# Side-chain swaps in a minibinder against an SRPBCC domain-containing protein

The site on this SRPBCC domain-containing protein from Microbacteriaceae posed a problem of mixed chemistry. Aromatic and aliphatic side chains lay among arginines, acidic residues and exposed loops, so a binder had to cover nonpolar surface without leaving polar groups buried and unpaired. All structures and outcomes here were computed rather than measured, and every effect on binding should be read as a prediction.

Target sequence: MSGLLVHKDLDRRELTFERELPATVERVWRSWTTVAGLEAWWGPAGWVTTVRALEVHPGGLWHFGMGPAARMPEVWIRSVYSEVVPHALLSYVEAFSDESGADLDPEANAVTVEFIGFDEGRTRLVMRTRFASDERLARVIRMGVVTGWTGAFDRLAERLEEQA

Starting minibinder, 82 residues: NPNPDLDGMDLEELMDVWDKIVKENPQFYGAGVWYYAAFLLLDAAQKQGIGGLTEEDVEKMKIKLLKEELRELMKKLREAAQ

This is the structural model for those sequences.
């Protein structure tokens, strides 16, 4: 059973995911801020995530590819961090890119991720995405983005339990 | 219909087939991410005037792309059912 809570705010073009994870804030933060962490759980089920750049500070670049095989990623993302508050908050602007990191999407999504410690050793993760338009939000919902993040967060939770 | 005639479908019909397949088979969510990215980039290129693309050109490109991907997904579903 998934512990994912989903809130859809069509007026603000926002989609919010909330997940309780069986690990300390420090461990969850590391899963989001290291190459090894991200490559272990990020992305669609059955796909491989390949991180090309990860500079976790304001203005820093996060560039990665995803696809069925590591040697031939089919989707590339370029993000630039806005805020980085260790063990508490990440924010960044993300857009589809090519393999070199060129921004191919003129309208980017703004993402904020909060890491909230509770019950000694557990973390509530709150991820909010603001989309560039109502049409983009509706399309990602139709495409099954809720299913995609459910699977990704389940993999993250399973990984954190195995390392506990 | 387990083998719909994709060649006769318009874009909306192809998207409906796709959405149903992905909804029933969450392991294929990645293919959904891929076509969303491709469609978004084609729309952006058209709006920026790249290559002189018209709305009709982009629609034809989307239809071709989605048909090719649907055939691949249906092949994978048949192989998994063996």
């Amino acid at each position: 059973m998934s512990g994912l809570l989903v809130h859809k705010d069509l007026d603000r073009r926002e989609l919010t995911f909330e997940r309780e994870l069986p690990a300390t804030v420090e461990r969850v933060w590391r899963s989001w801020t290291t190459v090894a962490g991200l490559e272990a759980w990020w992305g669609p089920a059955g796909w491989v995530t390949t991180v090309r750049a990860l500079e976790v500070h304001p203005g820093g670049l996060w560039h990665f590819g995803m696809g069925p095989a590591a040697r031939m990623p089919e989707v590339w993302i370029r993000s630039v961090y806005s805020e980085v508050v260790p063990h508490a908050l990440l924010s960044y602007v993300e857009a589809f890119s090519d393999e070199s990191g060129a921004d191919l999407d003129p309208e980017a999504n703004a993402v904020t991720v909060e890491f909230i410690g509770f019950d000694e050793g557990r973390t509530r993760l709150v991820m909010r995405t603001r989309f560039a338009s109502d049409e983009r939000l509706a399309r990602v919902i139709r495409m099954g983005v809720v299913t995609g993040w459910t699977g990704a967060f389940d993999r993250l939770a399973e990984r954190l339990e195995e390392q506990a | 219909n387990p083998n719909p005639d994709l060649d006769g479908m318009d874009l909306e019909e192809l998207m409906d087939v796709w959405d149903k397949i992905v909804k029933e088979n969450p392991q294929f969510y990645g293919a959904g991410v891929w076509y969303y990215a491709a469609f978004l980039l084609l729309d952006a290129a058209q709006k920026q005037g790249i290559g002189g693309l018209t709305e009709e050109d982009v629609e034809k490109m989307k239809i071709k792309l989605l048909k090719e991907e649907l055939r691949e997904l249906m092949k994978k579903l048949r192989e998994a059912a063996q």

Each mutant was built on the best design so far, the incumbent, and compared with it.

## 1. p.Val33Ala + p.Ala37Leu + p.Phe39Arg

Predicted affinity diminished with p.Val33Ala + p.Ala37Leu + p.Phe39Arg, and the start remained the incumbent. In binder helix 2, Val33 had rested against target Pro44 and Val75, Ala37 had met target Phe96, and Phe39 had grazed target Arg139. The mutant could not be placed reliably on the target, and no single swap could be blamed.

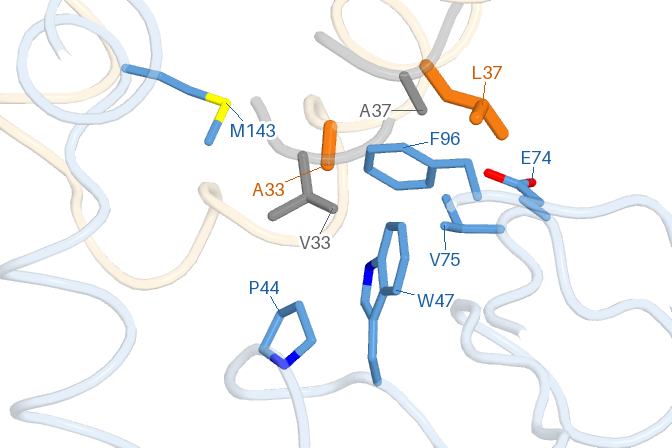
The p.Ala37Leu and p.Val33Ala swaps laid onto the earlier pose, with old side chains gray, new ones orange, and target residues including Pro44, Val75 and Phe96 blue. In every panel, a dashed line is a polar contact in that particular model; the text follows the consensus of the predictions, so the two can differ.

## 2. p.Asp19His

The p.Asp19His mutant was predicted to engage the target far more strongly, and became the incumbent. In binder helix 1, Asp19 had formed a salt bridge with target Arg142. Histidine still lay against that arginine, but also packed against target Ile141 and hydrogen-bonded to its backbone. Binder Glu12 and Met15 gained contacts with target Arg139. The broader fit probably outweighed the lost charge pair.

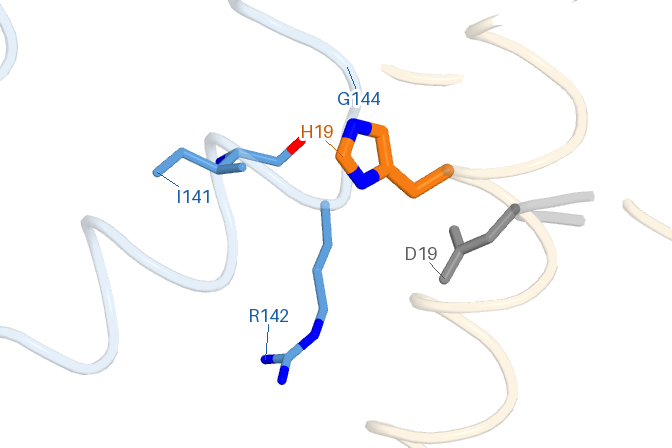
The p.Asp19His swap beside target Ile141, Arg142 and Gly144.

## 3. p.Leu40Thr

With p.Leu40Thr, the binder was expected to bind much as before, and the incumbent stayed. Threonine preserved leucine's contacts from helix 2 to target Phe96 and Asp105. Elsewhere, binder Asp43 gained a salt bridge to target Arg139 while binder Glu12 lost its bridges, changes that may have offset each other.

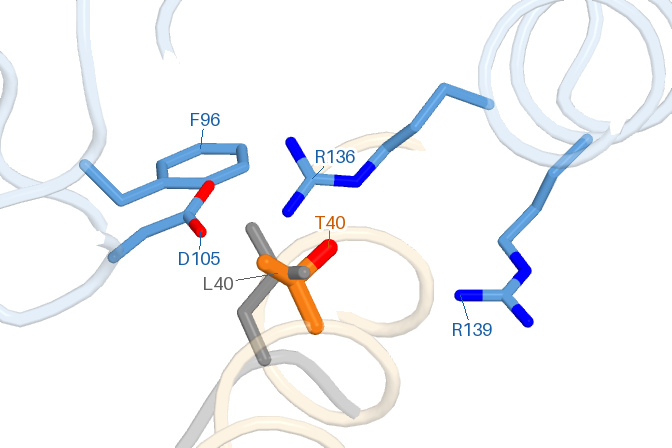
The p.Leu40Thr swap among target Phe96, Asp105, Arg136 and Arg139.

## 4. p.Tyr35Met

The computed change in binding for p.Tyr35Met was a decrease, so the swap was dropped. Binder Tyr35 in helix 2 had only brushed target Arg142 and Met143, whereas methionine settled against Met143. However, binder Glu12 lost its salt bridge to target Arg139, and binder Asp16 its packing against Arg142. Those losses may have outweighed the local gain.

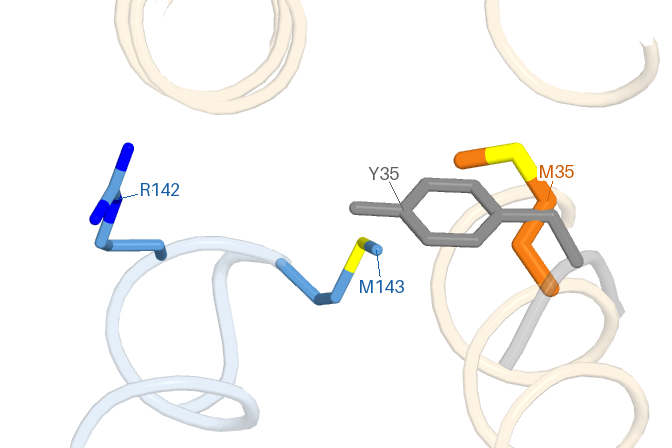
The p.Tyr35Met swap beside target Arg142 and Met143.

## 5. p.His19Glu

For p.His19Glu, modelled affinity was lower than the incumbent's, and histidine stayed. Glutamate restored a salt bridge to target Arg142 but gave up the packing and backbone hydrogen bond with target Ile141. Both acids had now trailed histidine, suggesting that matching the nearby positive charge mattered less here than fitting the end of the target helix.

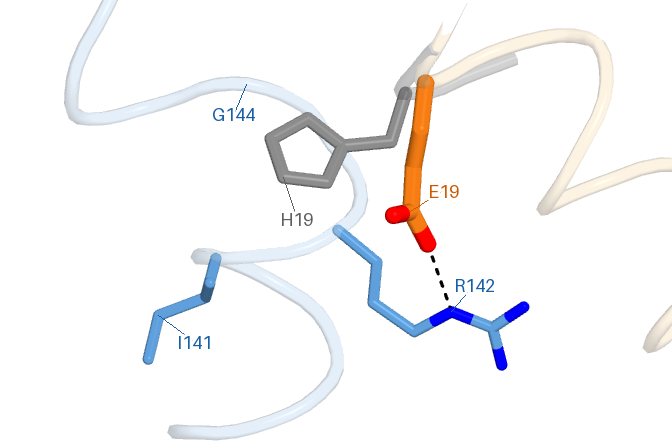
The p.His19Glu swap near target Ile141 and Arg142.

## 6. p.Trp34Arg

Predicted affinity improved with p.Trp34Arg, which was carried forward. The tryptophan in binder helix 2 had made only glancing contact with target Trp47, Glu74 and Val75. Arginine lay against Trp47 and formed a salt bridge with Glu74. A long side chain with a positive tip plausibly suited this pairing of an aromatic ring and an acid.

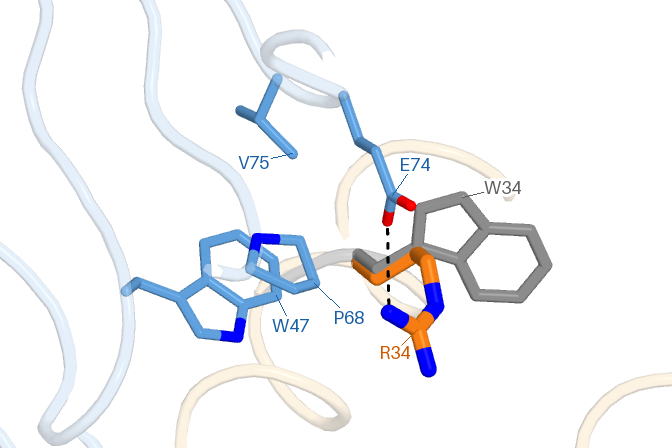
The p.Trp34Arg swap beside target Trp47, Glu74 and Val75.

## 7. p.Leu40Tyr

The p.Leu40Tyr mutant was predicted to engage the target less strongly, and was set aside. Binder Leu40 had packed against target Phe96. Tyrosine kept that contact, reached target Asp105 and Arg136, and hydrogen-bonded to the arginine. The added contacts did not explain the decline, though accommodating a bulky ring may have carried a cost.

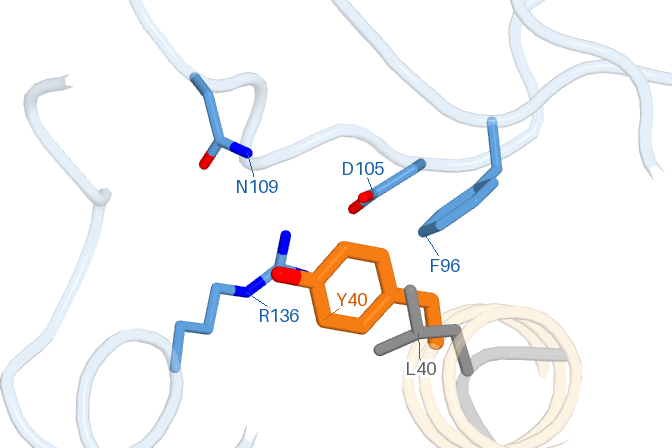
The p.Leu40Tyr swap among target Phe96, Asp105 and Arg136.

## 8. p.Leu40Thr

With p.Leu40Thr, now alongside binder Arg34, the design was expected to bind less avidly, so leucine stayed. Threonine retained target Phe96 and added target Asp105, leaving no obvious cause in the contacts. The same swap had been neutral in mutant 3, so its effect appeared to depend on the surrounding sequence.

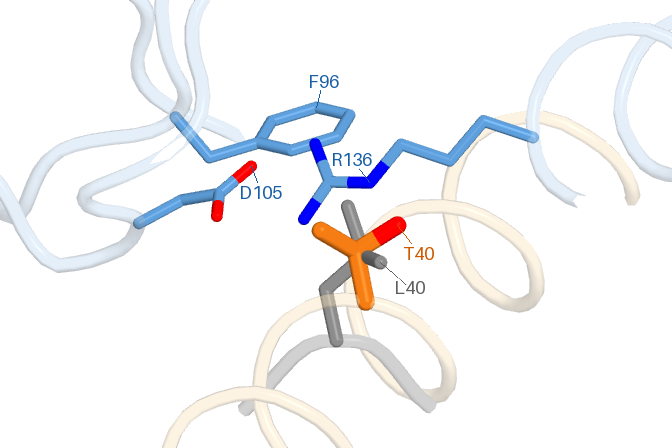
The p.Leu40Thr swap near target Phe96, Asp105 and Arg136.

## 9. p.Tyr29Thr

Computed binding showed essentially no change for p.Tyr29Thr, and the incumbent held. Tyr29 in binder helix 2 had spread across target Pro44, Met143, Gly144, Val145 and Gly148. Threonine covered a smaller patch, target Thr147 and Gly148, while binder Val33 gained contact with target Phe96. This repacking may have compensated for the missing ring.

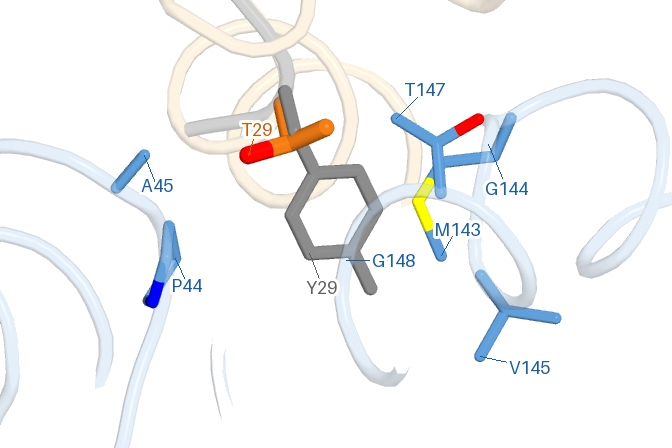
The p.Tyr29Thr swap with target Pro44, Met143, Val145, Thr147 and Gly148.

## 10. p.Tyr29Ser

For p.Tyr29Ser, modelled affinity was far lower, and the swap was discarded. Serine only skimmed target Pro44, Ala45 and Gly148. Unlike threonine, it offered no firm packing in place of tyrosine's, and contacts gained elsewhere apparently did not compensate. Serine's modest helix propensity may also have contributed.

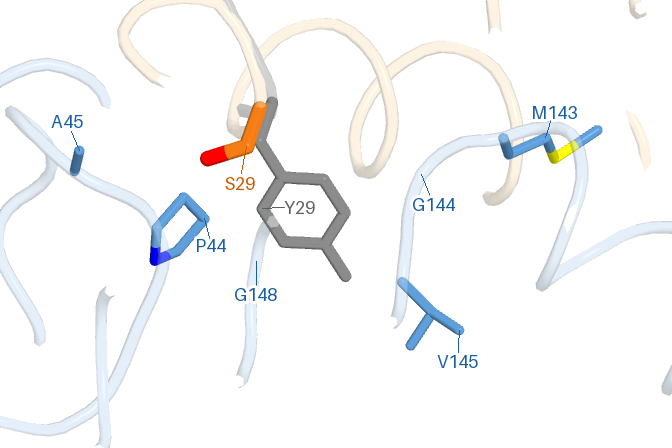
The p.Tyr29Ser swap near target Pro44, Ala45 and Gly148.

## 11. p.Tyr35Met

Predicted affinity diminished when p.Tyr35Met was tried alongside binder Arg34, and tyrosine stayed. Where tyrosine had lightly touched target Arg142 and Met143, methionine found no lasting partner. Binder His19 and Ala37 also lost packing against target Ile141 and Val75, respectively, suggesting a cost spread across the interface.

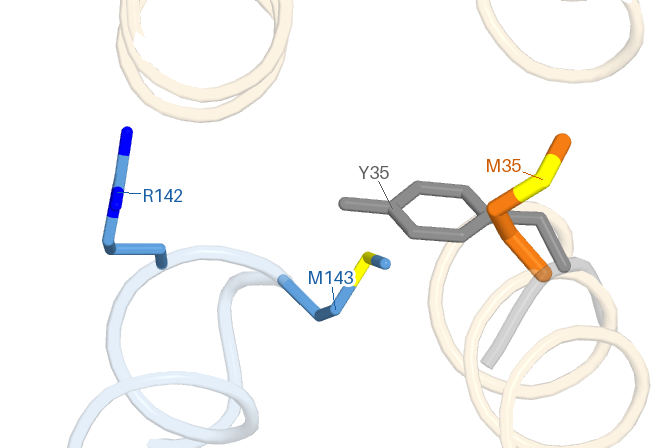
The p.Tyr35Met swap with target Arg142 and Met143.

## 12. p.Tyr29Ala + p.Tyr35Met + p.Leu40Thr

The p.Tyr29Ala + p.Tyr35Met + p.Leu40Thr mutant was predicted to engage the target more strongly, and all three swaps entered the incumbent. Binder Ala29 only grazed the surface that tyrosine had covered. Binder Met35 packed against target Met143, while Thr40 kept target Phe96, reached Arg136 and hydrogen-bonded to Arg139. Binder Val33 gained target Pro44 and Trp47, although binder His19 lost its hold on target Ile141.

Neither Met35 nor Thr40 had helped the binder alone, and Ala29 was never tested singly. Removing the large ring at position 29 may have let helix 2 settle differently, but only the combination could be credited.

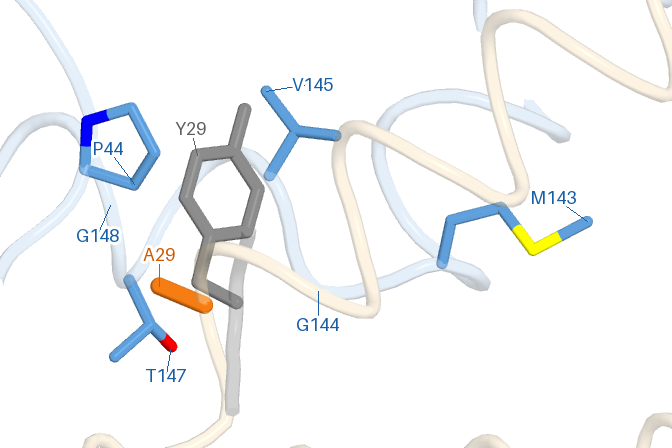
The p.Tyr29Ala swap near target Pro44, Gly144 and Gly148.

## 13. p.Phe39Leu

With p.Phe39Leu, the binder was expected to bind about as before, and phenylalanine stayed. From helix 2, binder Phe39 had leaned on target Arg139 and Met143, while leucine kept only Arg139. An aromatic ring therefore seemed dispensable here.

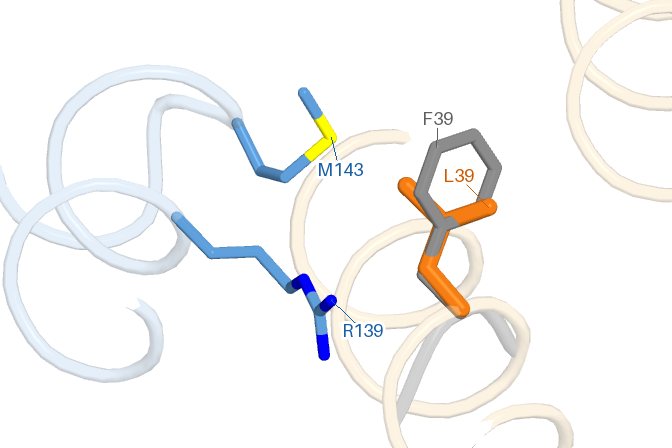
The p.Phe39Leu swap beside target Arg139 and Met143.

## 14. p.Lys47His

The computed change in binding for p.Lys47His was negligible, and the swap was not kept. Lys47 in binder helix 2 had scarcely reached target Glu107, and histidine made no consistent contact, as would fit a peripheral position.

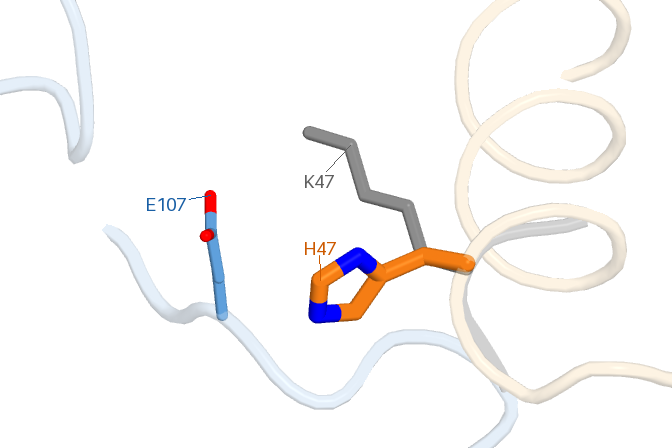
The p.Lys47His swap near target Glu107.

## 15. p.Arg34Lys

For p.Arg34Lys, modelled affinity was similar to the incumbent's, and arginine stayed. Lysine reproduced both the packing against target Trp47 and the salt bridge to target Glu74. This suggested that length and positive charge mattered more than arginine's particular head group.

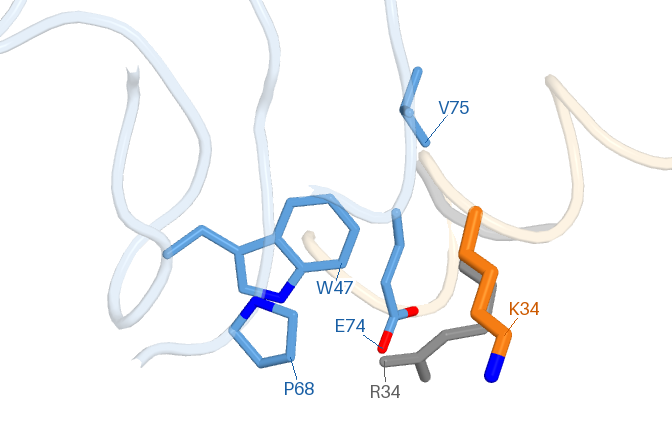
The p.Arg34Lys swap beside target Trp47 and Glu74.

## 16. p.Val22Asp + p.Met35Arg + p.Ala37Tyr

Predicted affinity diminished sharply with p.Val22Asp + p.Met35Arg + p.Ala37Tyr, and none was kept. Val22 in binder helix 1 had rested on target Gly144, which aspartate hardly reached. Binder Arg35 still met target Met143, while Tyr37 kept target Val75 and Phe96 and added a hydrogen bond to the backbone of target Ser97. Binder Val33 and Phe39 lost contact with target Trp47 and Arg139, respectively. New charges on uncharged surface or extra bulk at position 37 could have been responsible, but the swaps were not separated.

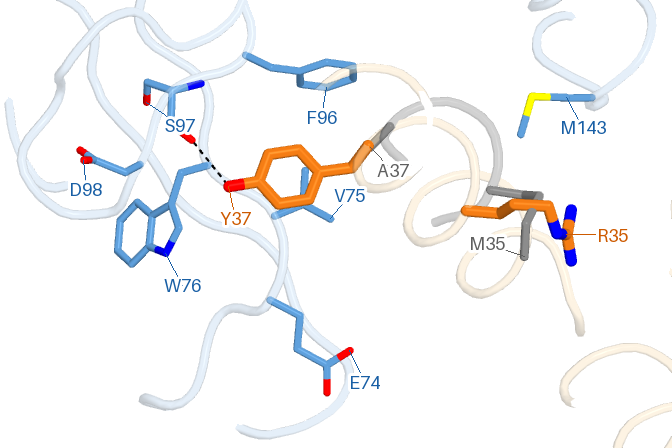
The p.Ala37Tyr and p.Met35Arg swaps with target Val75, Phe96, Ser97 and Met143.

## The resulting design

Mutant 12 was the best overall, and was predicted to bind far better than the start. It carried p.Asp19His + p.Tyr29Ala + p.Trp34Arg + p.Tyr35Met + p.Leu40Thr, and its interface was modelled with confidence.

Final sequence: NPNPDLDGMDLEELMDVWHKIVKENPQFAGAGVRMYAAFTLLDAAQKQGIGGLTEEDVEKMKIKLLKEELRELMKKLREAAQ

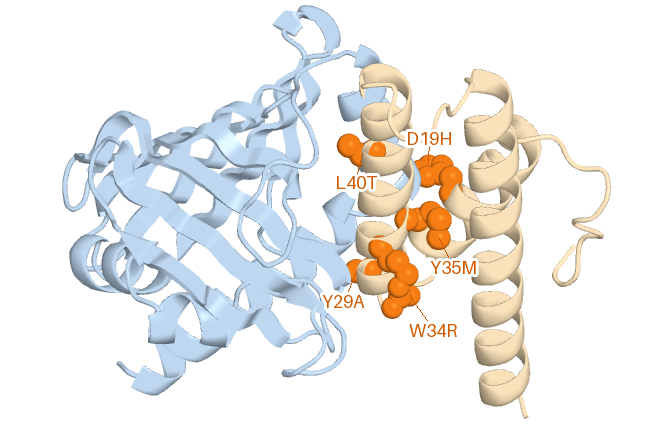
The final complex, with the target pale blue, the binder pale orange, and side chains that differ from the start as orange spheres.

## What the target wanted

The predictions most clearly favored histidine over an acid at binder position 19, and a long cation, arginine or lysine, at position 34 against target Trp47 and Glu74. In the final model, binder His19 hydrogen-bonded to the backbone of target Arg142, whose charge was paired by binder Glu12 and Asp16.

Much of the remaining interface was nonpolar. Binder Val33, Tyr36, Ala37 and Leu41 together covered target Pro44, Trp47, Val75 and Phe96, while binder Met15, Trp18, Met35 and Phe39 gathered around target Met143. Leucine served about equally well at position 39.

Binder Ala29, Met35 and Thr40 were favored as a set. The predictions argued against methionine at 35 on its own, serine at 29 and tyrosine at 40. More tentatively, they favored keeping position 37 small, since both larger residues there appeared only in losing combinations.